The target, an allophanate hydrolase-related protein from Pseudomonadota (possibly one domain of it): DRMALAVCGAHLTGQPLNGQLLARGGRLLQATRSAPRYRLYALPDGKRPAMVRDEPEGAAIAVEVWEIPSAEVGALLAAIPAPLGLGQIELADGRWVTGFICEAGGLGAATEITAWGGWRQWLAR

The starting design, a 74-residue minibinder: MSQLDELLEFEGYNKKDRKVIKKVLRRTKGLSEKERIKILAKEMNKEFGKRPLMTPEQIKNAAAVIVQFNEQQQ

Here is the predicted structure of the unmutated complex.
């Protein structure tokens, strides 16, 4: 039993935590974008992006959709530090997929990076 | 453009690097997944490790993703 997981930051291919997905039996299904209803932020530590849904002002954010064994999701969730968690992300094709989201009130001094369209794009600026 | 090409472009590999990756995947066709990953990671470290975007461990993981994704597209 496996479930899909959308990632937008440190778990993306080539990023520092991607190995966690591979170690848990993960497989990349698709590189795509969210629906155009999300804002993206860089949290103050500079190491974690935060996606927040914001209609009508959002954009389509670069994500990867992975699948991992369902048995691994609880451990992954437990390891996610505040203000991030798991919730539902709408993809550009209209599907909703579990993914990393941020509480809107948890952004603090985060820098909005929505205009860059994705975490890798921001890092490569 | 193939799904692999789209993935590599989406992930930020430039045109030269995408050609290197595709050449290795073609050259290693028929080898086991493990061997293909090892060879691709070695070549990526050789060509890409001088640009400080990824550590050797990150390159190894990226190579695994690329090989596995490519095989899914058969």
């Amino acid at each position: 039993d496996r479930m899909a997981l959308a990632v937008c930051g440190a778990h993306l291919t080539g990023q520092p935590l991607n190995g966690q997905l591979l170690a848990r039996g993960g497989r990349l299904l698709q590189a795509t974008r969210s629906a155009p209803r999300y804002r993206l932020y860089a949290l103050p530590d500079g190491k974690r992006p935060a996606m927040v849904r914001d209609e009508p002002e959002g954009a389509a954010i670069a994500v990867e959709v992975w699948e991992i064994p369902s048995a691994e999701v609880g451990a992954l969730l437990a390891a996610i530090p505040a203000p991030l968690g798991l919730g539902q992300i709408e993809l550009a094709d209209g599907r909703w997929v579990t993914g990393f989201i941020c509480e809107a009130g948890g952004l603090g001094a985060a820098t909005e990076i929505t205009a860059w369209g994705g975490w890798r794009q921001w890092l490569a600026r | 453009m193939s799904q692999l090409d789209e993935l590599l472009e989406f992930e930020g590999y430039n045109k030269k690097d995408r050609k290197v990756i595709k050449k290795v995947l073609r050259r290693t066709k028929g080898l086991s997944e493990k061997e293909r990953i090892k060879i691709l990671a070695k070549e990526m470290n050789k060509e890409f490790g001088k640009r400080p975007l990824m550590t050797p461990e990150q390159i190894k993981n990226a190579a695994a993703v690329i090989v596995q994704f490519n095989e899914q597209q058969q």

The site on the target spanned a loop from T13 to P16, the helix carrying L22, strand residues R27 to R33, A62, E64 and W66, and a second helix bearing R120 and Q121. The binder met it mainly with L7, F10 and E11 in its first helix, and Q58, N61, V65, F69 and Q72 in its fourth. Every structure and every effect on binding here was computed, not measured.

The first variant combined N61Q, A62S and V65H, and it sharply reduced predicted binding. The binder's V65 had nestled among the target's T13, L22, L28 and W66, with N61 against L22, while its own A62 only grazed the loop. A larger, polar histidine may fit badly in that mostly greasy patch, but the variant had no reliable pose to check.

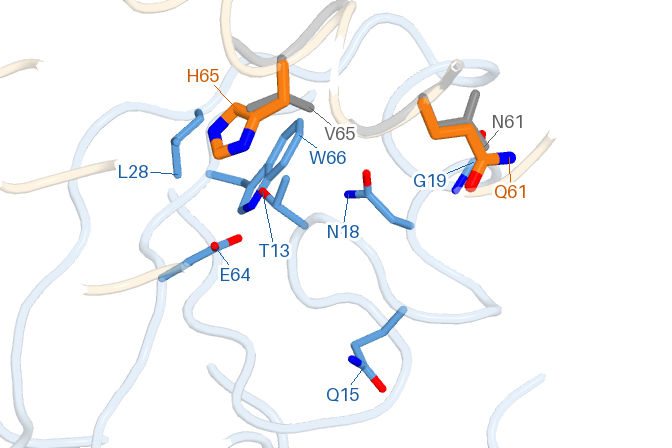
V65H and N61Q laid onto the earlier pose near target T13, L28 and W66, with old side chains gray, new ones orange and target residues blue. Here and below, any dashes link polar atoms that lie close in one sampled model; a bond that most other predictions lack is treated as absent in the text.

With L7W, E11D and N61H together, the interface was predicted to bind far worse. L7 had rested on the target's L28, N61 on L22, and E11 had formed a salt bridge with R120. Two new rings could have crowded the interface, though the model could not place this binder with confidence.

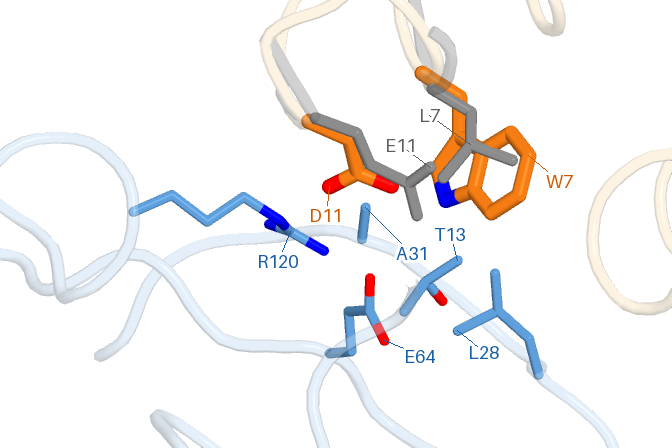
E11D and L7W laid onto the earlier pose near target L28, E64 and R120.

What E11I, Y13F and Q58F did was cut predicted binding steeply. They removed the acid facing the target's R120, altered a binder loop residue with no steady contact, and replaced the glutamine lying on the target's Q15 and P16. No dependable pose emerged, leaving the cause open.

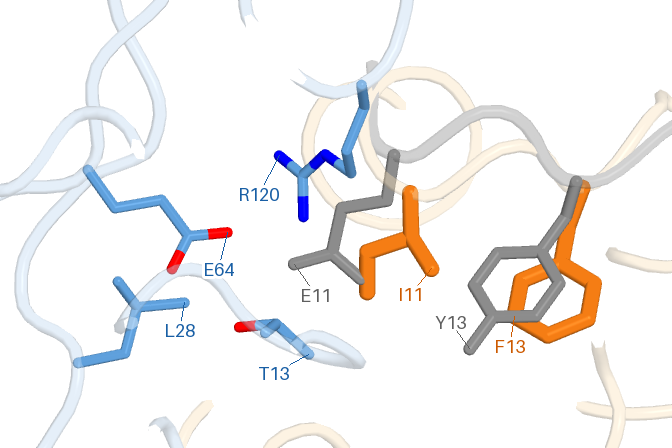
E11I and Y13F, with target T13, L28, E64 and R120.

Next came E11D alone, which reduced predicted binding. Aspartate kept the salt bridge and also packed against the target's R120, but like glutamate it sat near the target's negatively charged E64. Shortening the side chain left that clash of charges in place, although the contacts don't show why it fared worse.

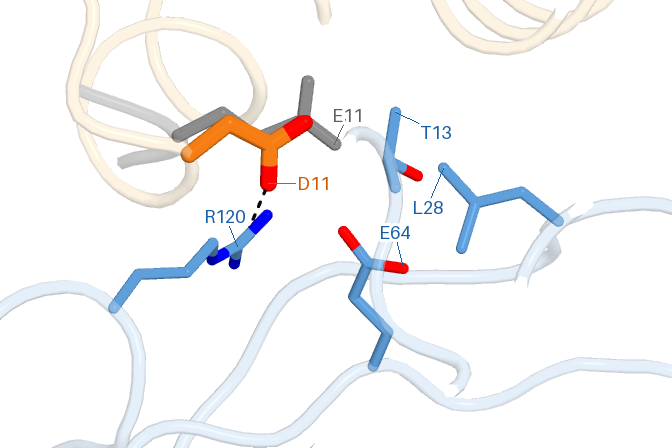
E11D, with target E64 and R120.

For the E11L variant, the modelled interface bound better, making it the best design so far. Leucine gave up the salt bridge to the target's R120, escaped the like charge of E64 and packed on T13. Shedding the repulsion and gaining a nonpolar contact apparently outweighed the lost bridge. A salt bridge is worth judging together with the charges around it.

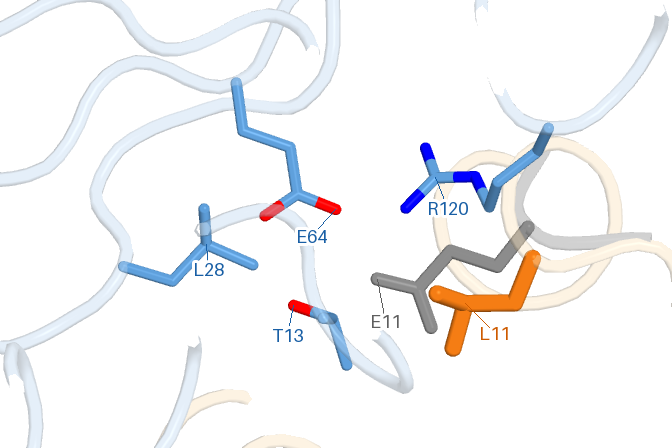
E11L, with target T13, E64 and R120.

Added to that design, Q58P lowered predicted binding a great deal. Glutamine had lain along the target's Q15 and P16, whereas proline packed on G14, and the binder's M54 lost its own contact with G14. Proline has little reach and no backbone NH for helical hydrogen bonding, so it may have both uncovered the target loop and disturbed the fourth helix.

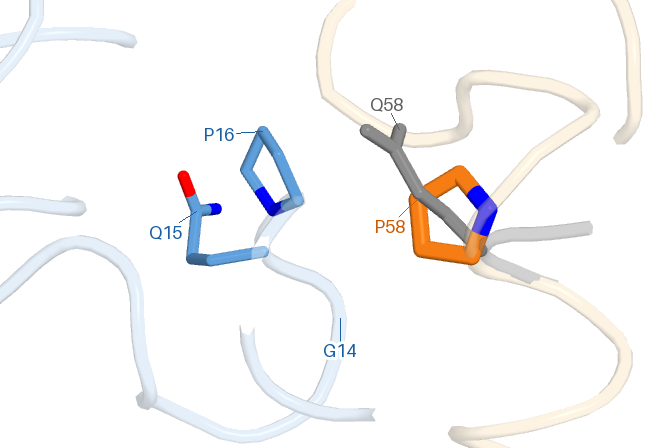
Q58P, with target G14, Q15 and P16.

The F10L swap improved predicted binding and was carried forward alongside L11. Phenylalanine had touched the target's A31, T32 and A62. In this model leucine kept only A31 of those, but a backbone hydrogen bond formed with the target's Q121, and the binder's L7 now reached A31 too. The smaller side chain probably let the first helix settle more snugly.

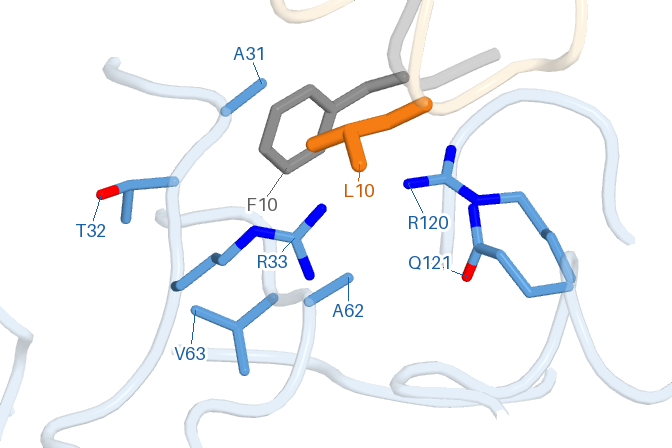
F10L, with target A31, T32, A62 and Q121.

With Q3F, L7F and Q58N, the interface was expected to bind much worse. F3 made no steady contact, and F7 covered the target's L28 and A31 as leucine had. The binder's L10 gained the target's R33, and both L10 and L11 made backbone hydrogen bonds with R120. But N58 traded Q15 and P16 for G14, M54 lost G14, and Q72 let go of R27 and L28. The echo of Q58P casts suspicion on the shorter residue at 58, without proving it responsible.

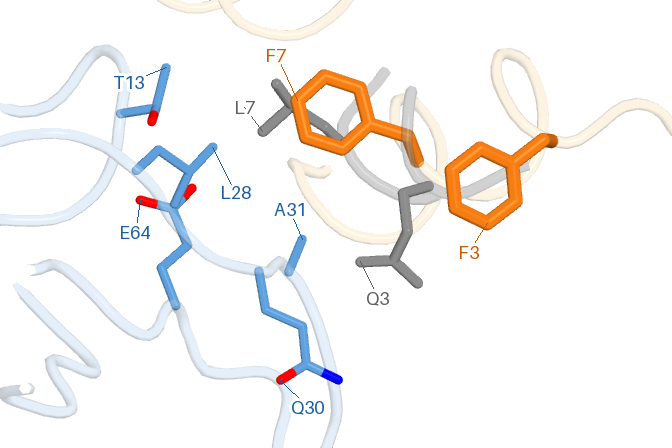
L7F and Q3F, with target L28, Q30 and A31.

E6I, L11I and R51K together boosted predicted binding, and all three entered the best design so far. I6 packed on the target's A31, which glutamate had only brushed, and I11 kept the contact with T13. K51 just grazed A124, while the binder's L10 added a backbone hydrogen bond with R120. More nonpolar cover over A31 is a plausible explanation, but no swap can be credited individually. Isoleucine at 11 was evidently acceptable here, so its presence in an earlier losing trio had been weak evidence against it.

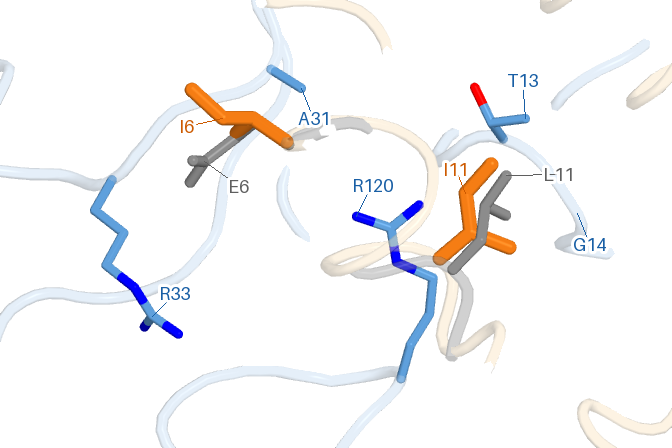
L11I and E6I, with target T13, A31 and R120.

The effect of L7R, I11W and F69V was a large drop in predicted binding. The binder's L7 had packed on the target's L28 and A31, I11 on T13, and F69 on L28 and Q30. Adding charge and bulk while removing a ring could have spoiled that packing, but the pose was too uncertain to tell.

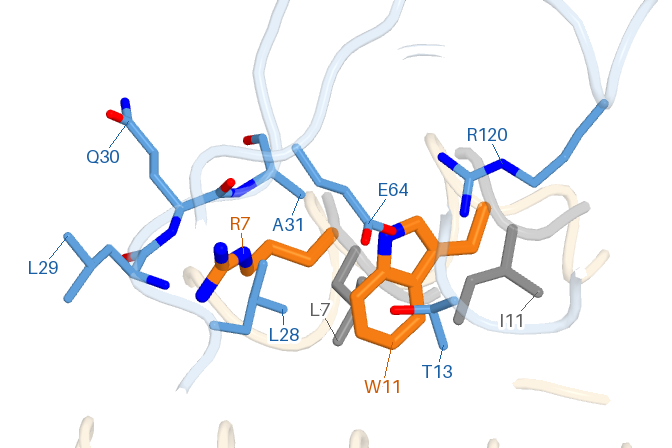
I11W and L7R laid onto the earlier pose near target T13, L28 and A31.

For the variant with A62Y, V65T and F69Q, modelled binding was far worse. The binder's new Y62 packed on the target's T13, but T65 held none of valine's contacts and Q69 scarcely reached L28. Elsewhere, L10 lost the target's A62, Q58 lost P16 and Q72 lost its packing on R27. Threonine is nearly valine's shape, which suggests that this patch needs nonpolar character as well as fit, though the other swaps could also have displaced it.

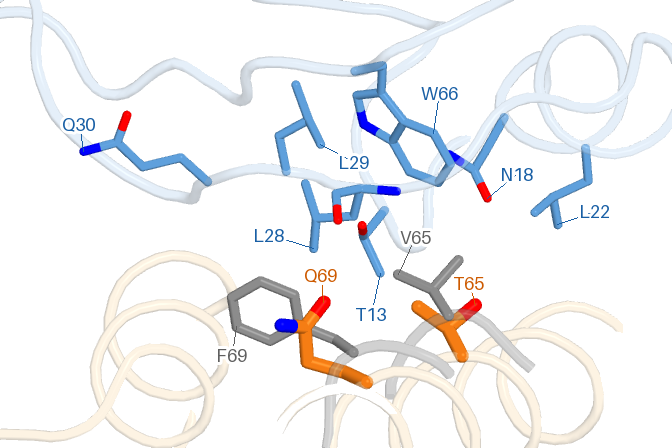
V65T and F69Q, with target L22, L28, Q30 and W66.

On its own, L7F left predicted binding about where it was, and it was not kept. The ring added the target's T13 to L28 and A31, while the binder's I6 lost A31 and L10 lost the target's A62. The gain and losses may simply have cancelled.

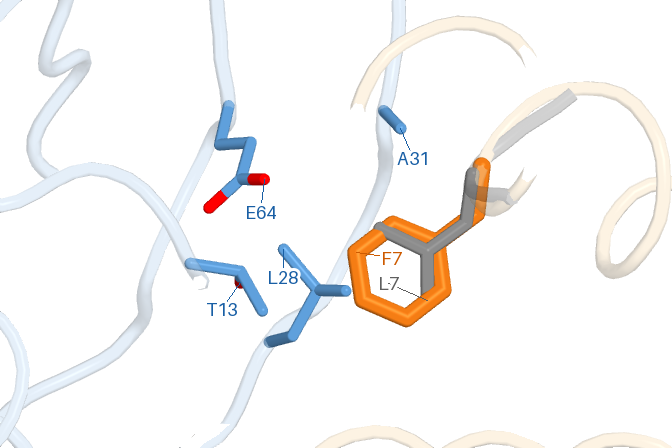
L7F, with target T13, L28 and A31.

The I11M swap did essentially nothing to predicted binding, so isoleucine stayed. Methionine packed on the target's T13 just as isoleucine had, suggesting that this position accepts medium-sized nonpolar side chains of several shapes.

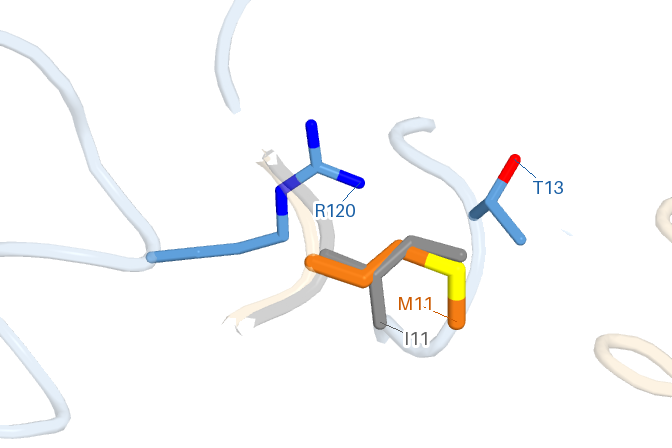
I11M, with target T13 and R120.

With Q3R, the modelled interface bound much the same, and the swap was dropped. Glutamine had skimmed the target's Q30 and A31, arginine skimmed only Q30, and the binder's I6 lost A31. At this fringe of the site, the new charge found no evident partner.

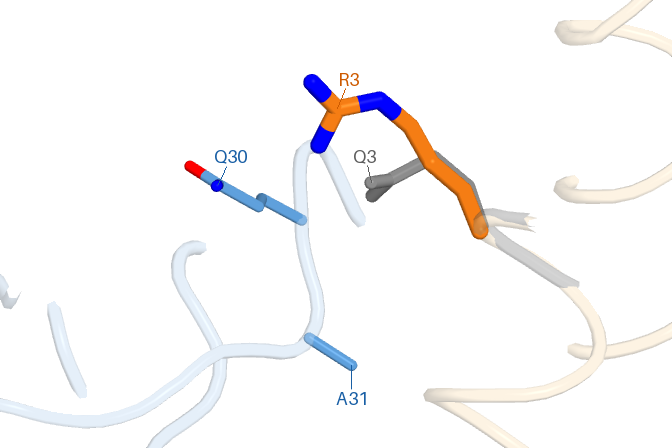
Q3R, with target Q30 and A31.

Q58M left expected binding basically unchanged and was not adopted. Methionine lay on the target's Q15 and P16 as glutamine had. Both are long and unbranched near the backbone, whereas proline and asparagine had missed those residues, so reach seemed to matter more here than the amide group.

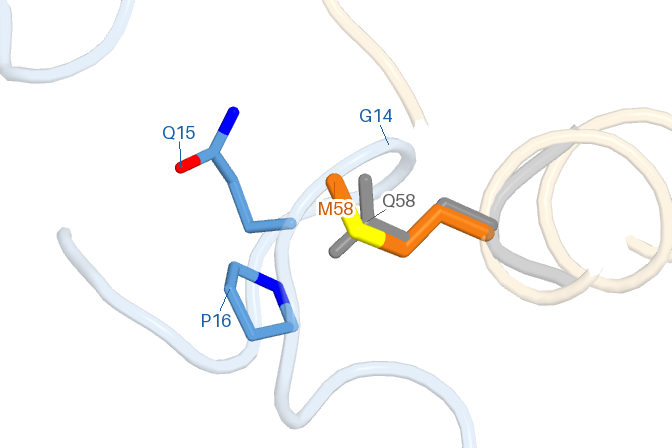
Q58M, with target G14, Q15 and P16.

Q72A made no real difference to predicted binding, and glutamine was retained. Alanine gave up both the packing on the target's R27 and the hydrogen bond to the backbone of L28. Near the binder's end, those contacts may have contributed little, since an exposed hydrogen bond competes with water.

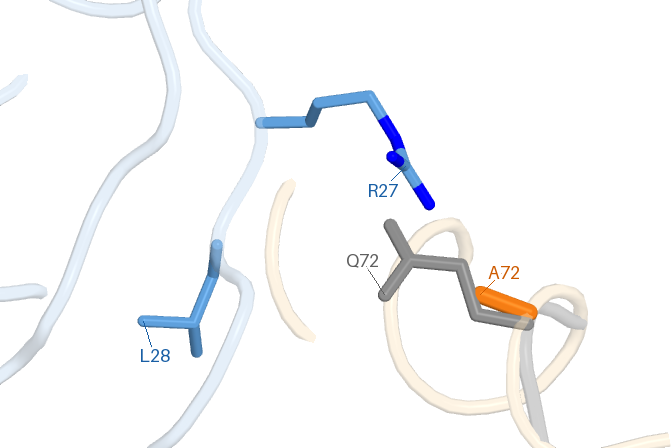
Q72A, with target R27 and L28.

The best design overall carried E6I, F10L, E11I and R51K relative to the start. It was predicted to bind far better, with a confidently modelled interface in which L10 touched the target's A31, T32 and A62.

Its sequence: MSQLDILLELIGYNKKDRKVIKKVLRRTKGLSEKERIKILAKEMNKEFGKKPLMTPEQIKNAAAVIVQFNEQQQ

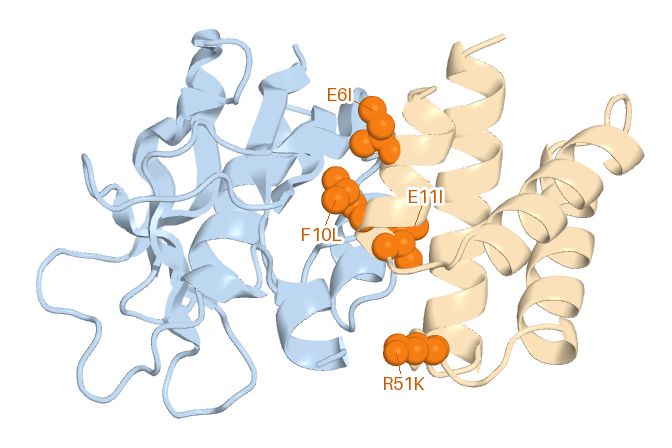
The whole final complex, with the target pale blue, the binder pale orange and side chains that differ from the start as orange spheres.

For this target, the predictions favor nonpolar side chains of moderate size along the binder's first helix. That means leucine rather than phenylalanine at 10, and leucine, isoleucine or methionine at 11, packing on the target's T13 with no acid beside E64. Leucine or phenylalanine at 7 covers the target's L28 and A31, and I6 may help over A31.

On the fourth helix, they favor a long glutamine or methionine at 58, lying on the target's Q15 and P16. They also support keeping V65 among the target's T13, L22, L28 and W66, F69 over L28 and N61 beside L22, though these were only changed in combinations. Binder positions 3 and 72 look forgiving. The clearest things to avoid are proline at 58 and negative charge at 11, with more tentative warnings against polar residues at 65 and 69 and tryptophan at 7 or 11.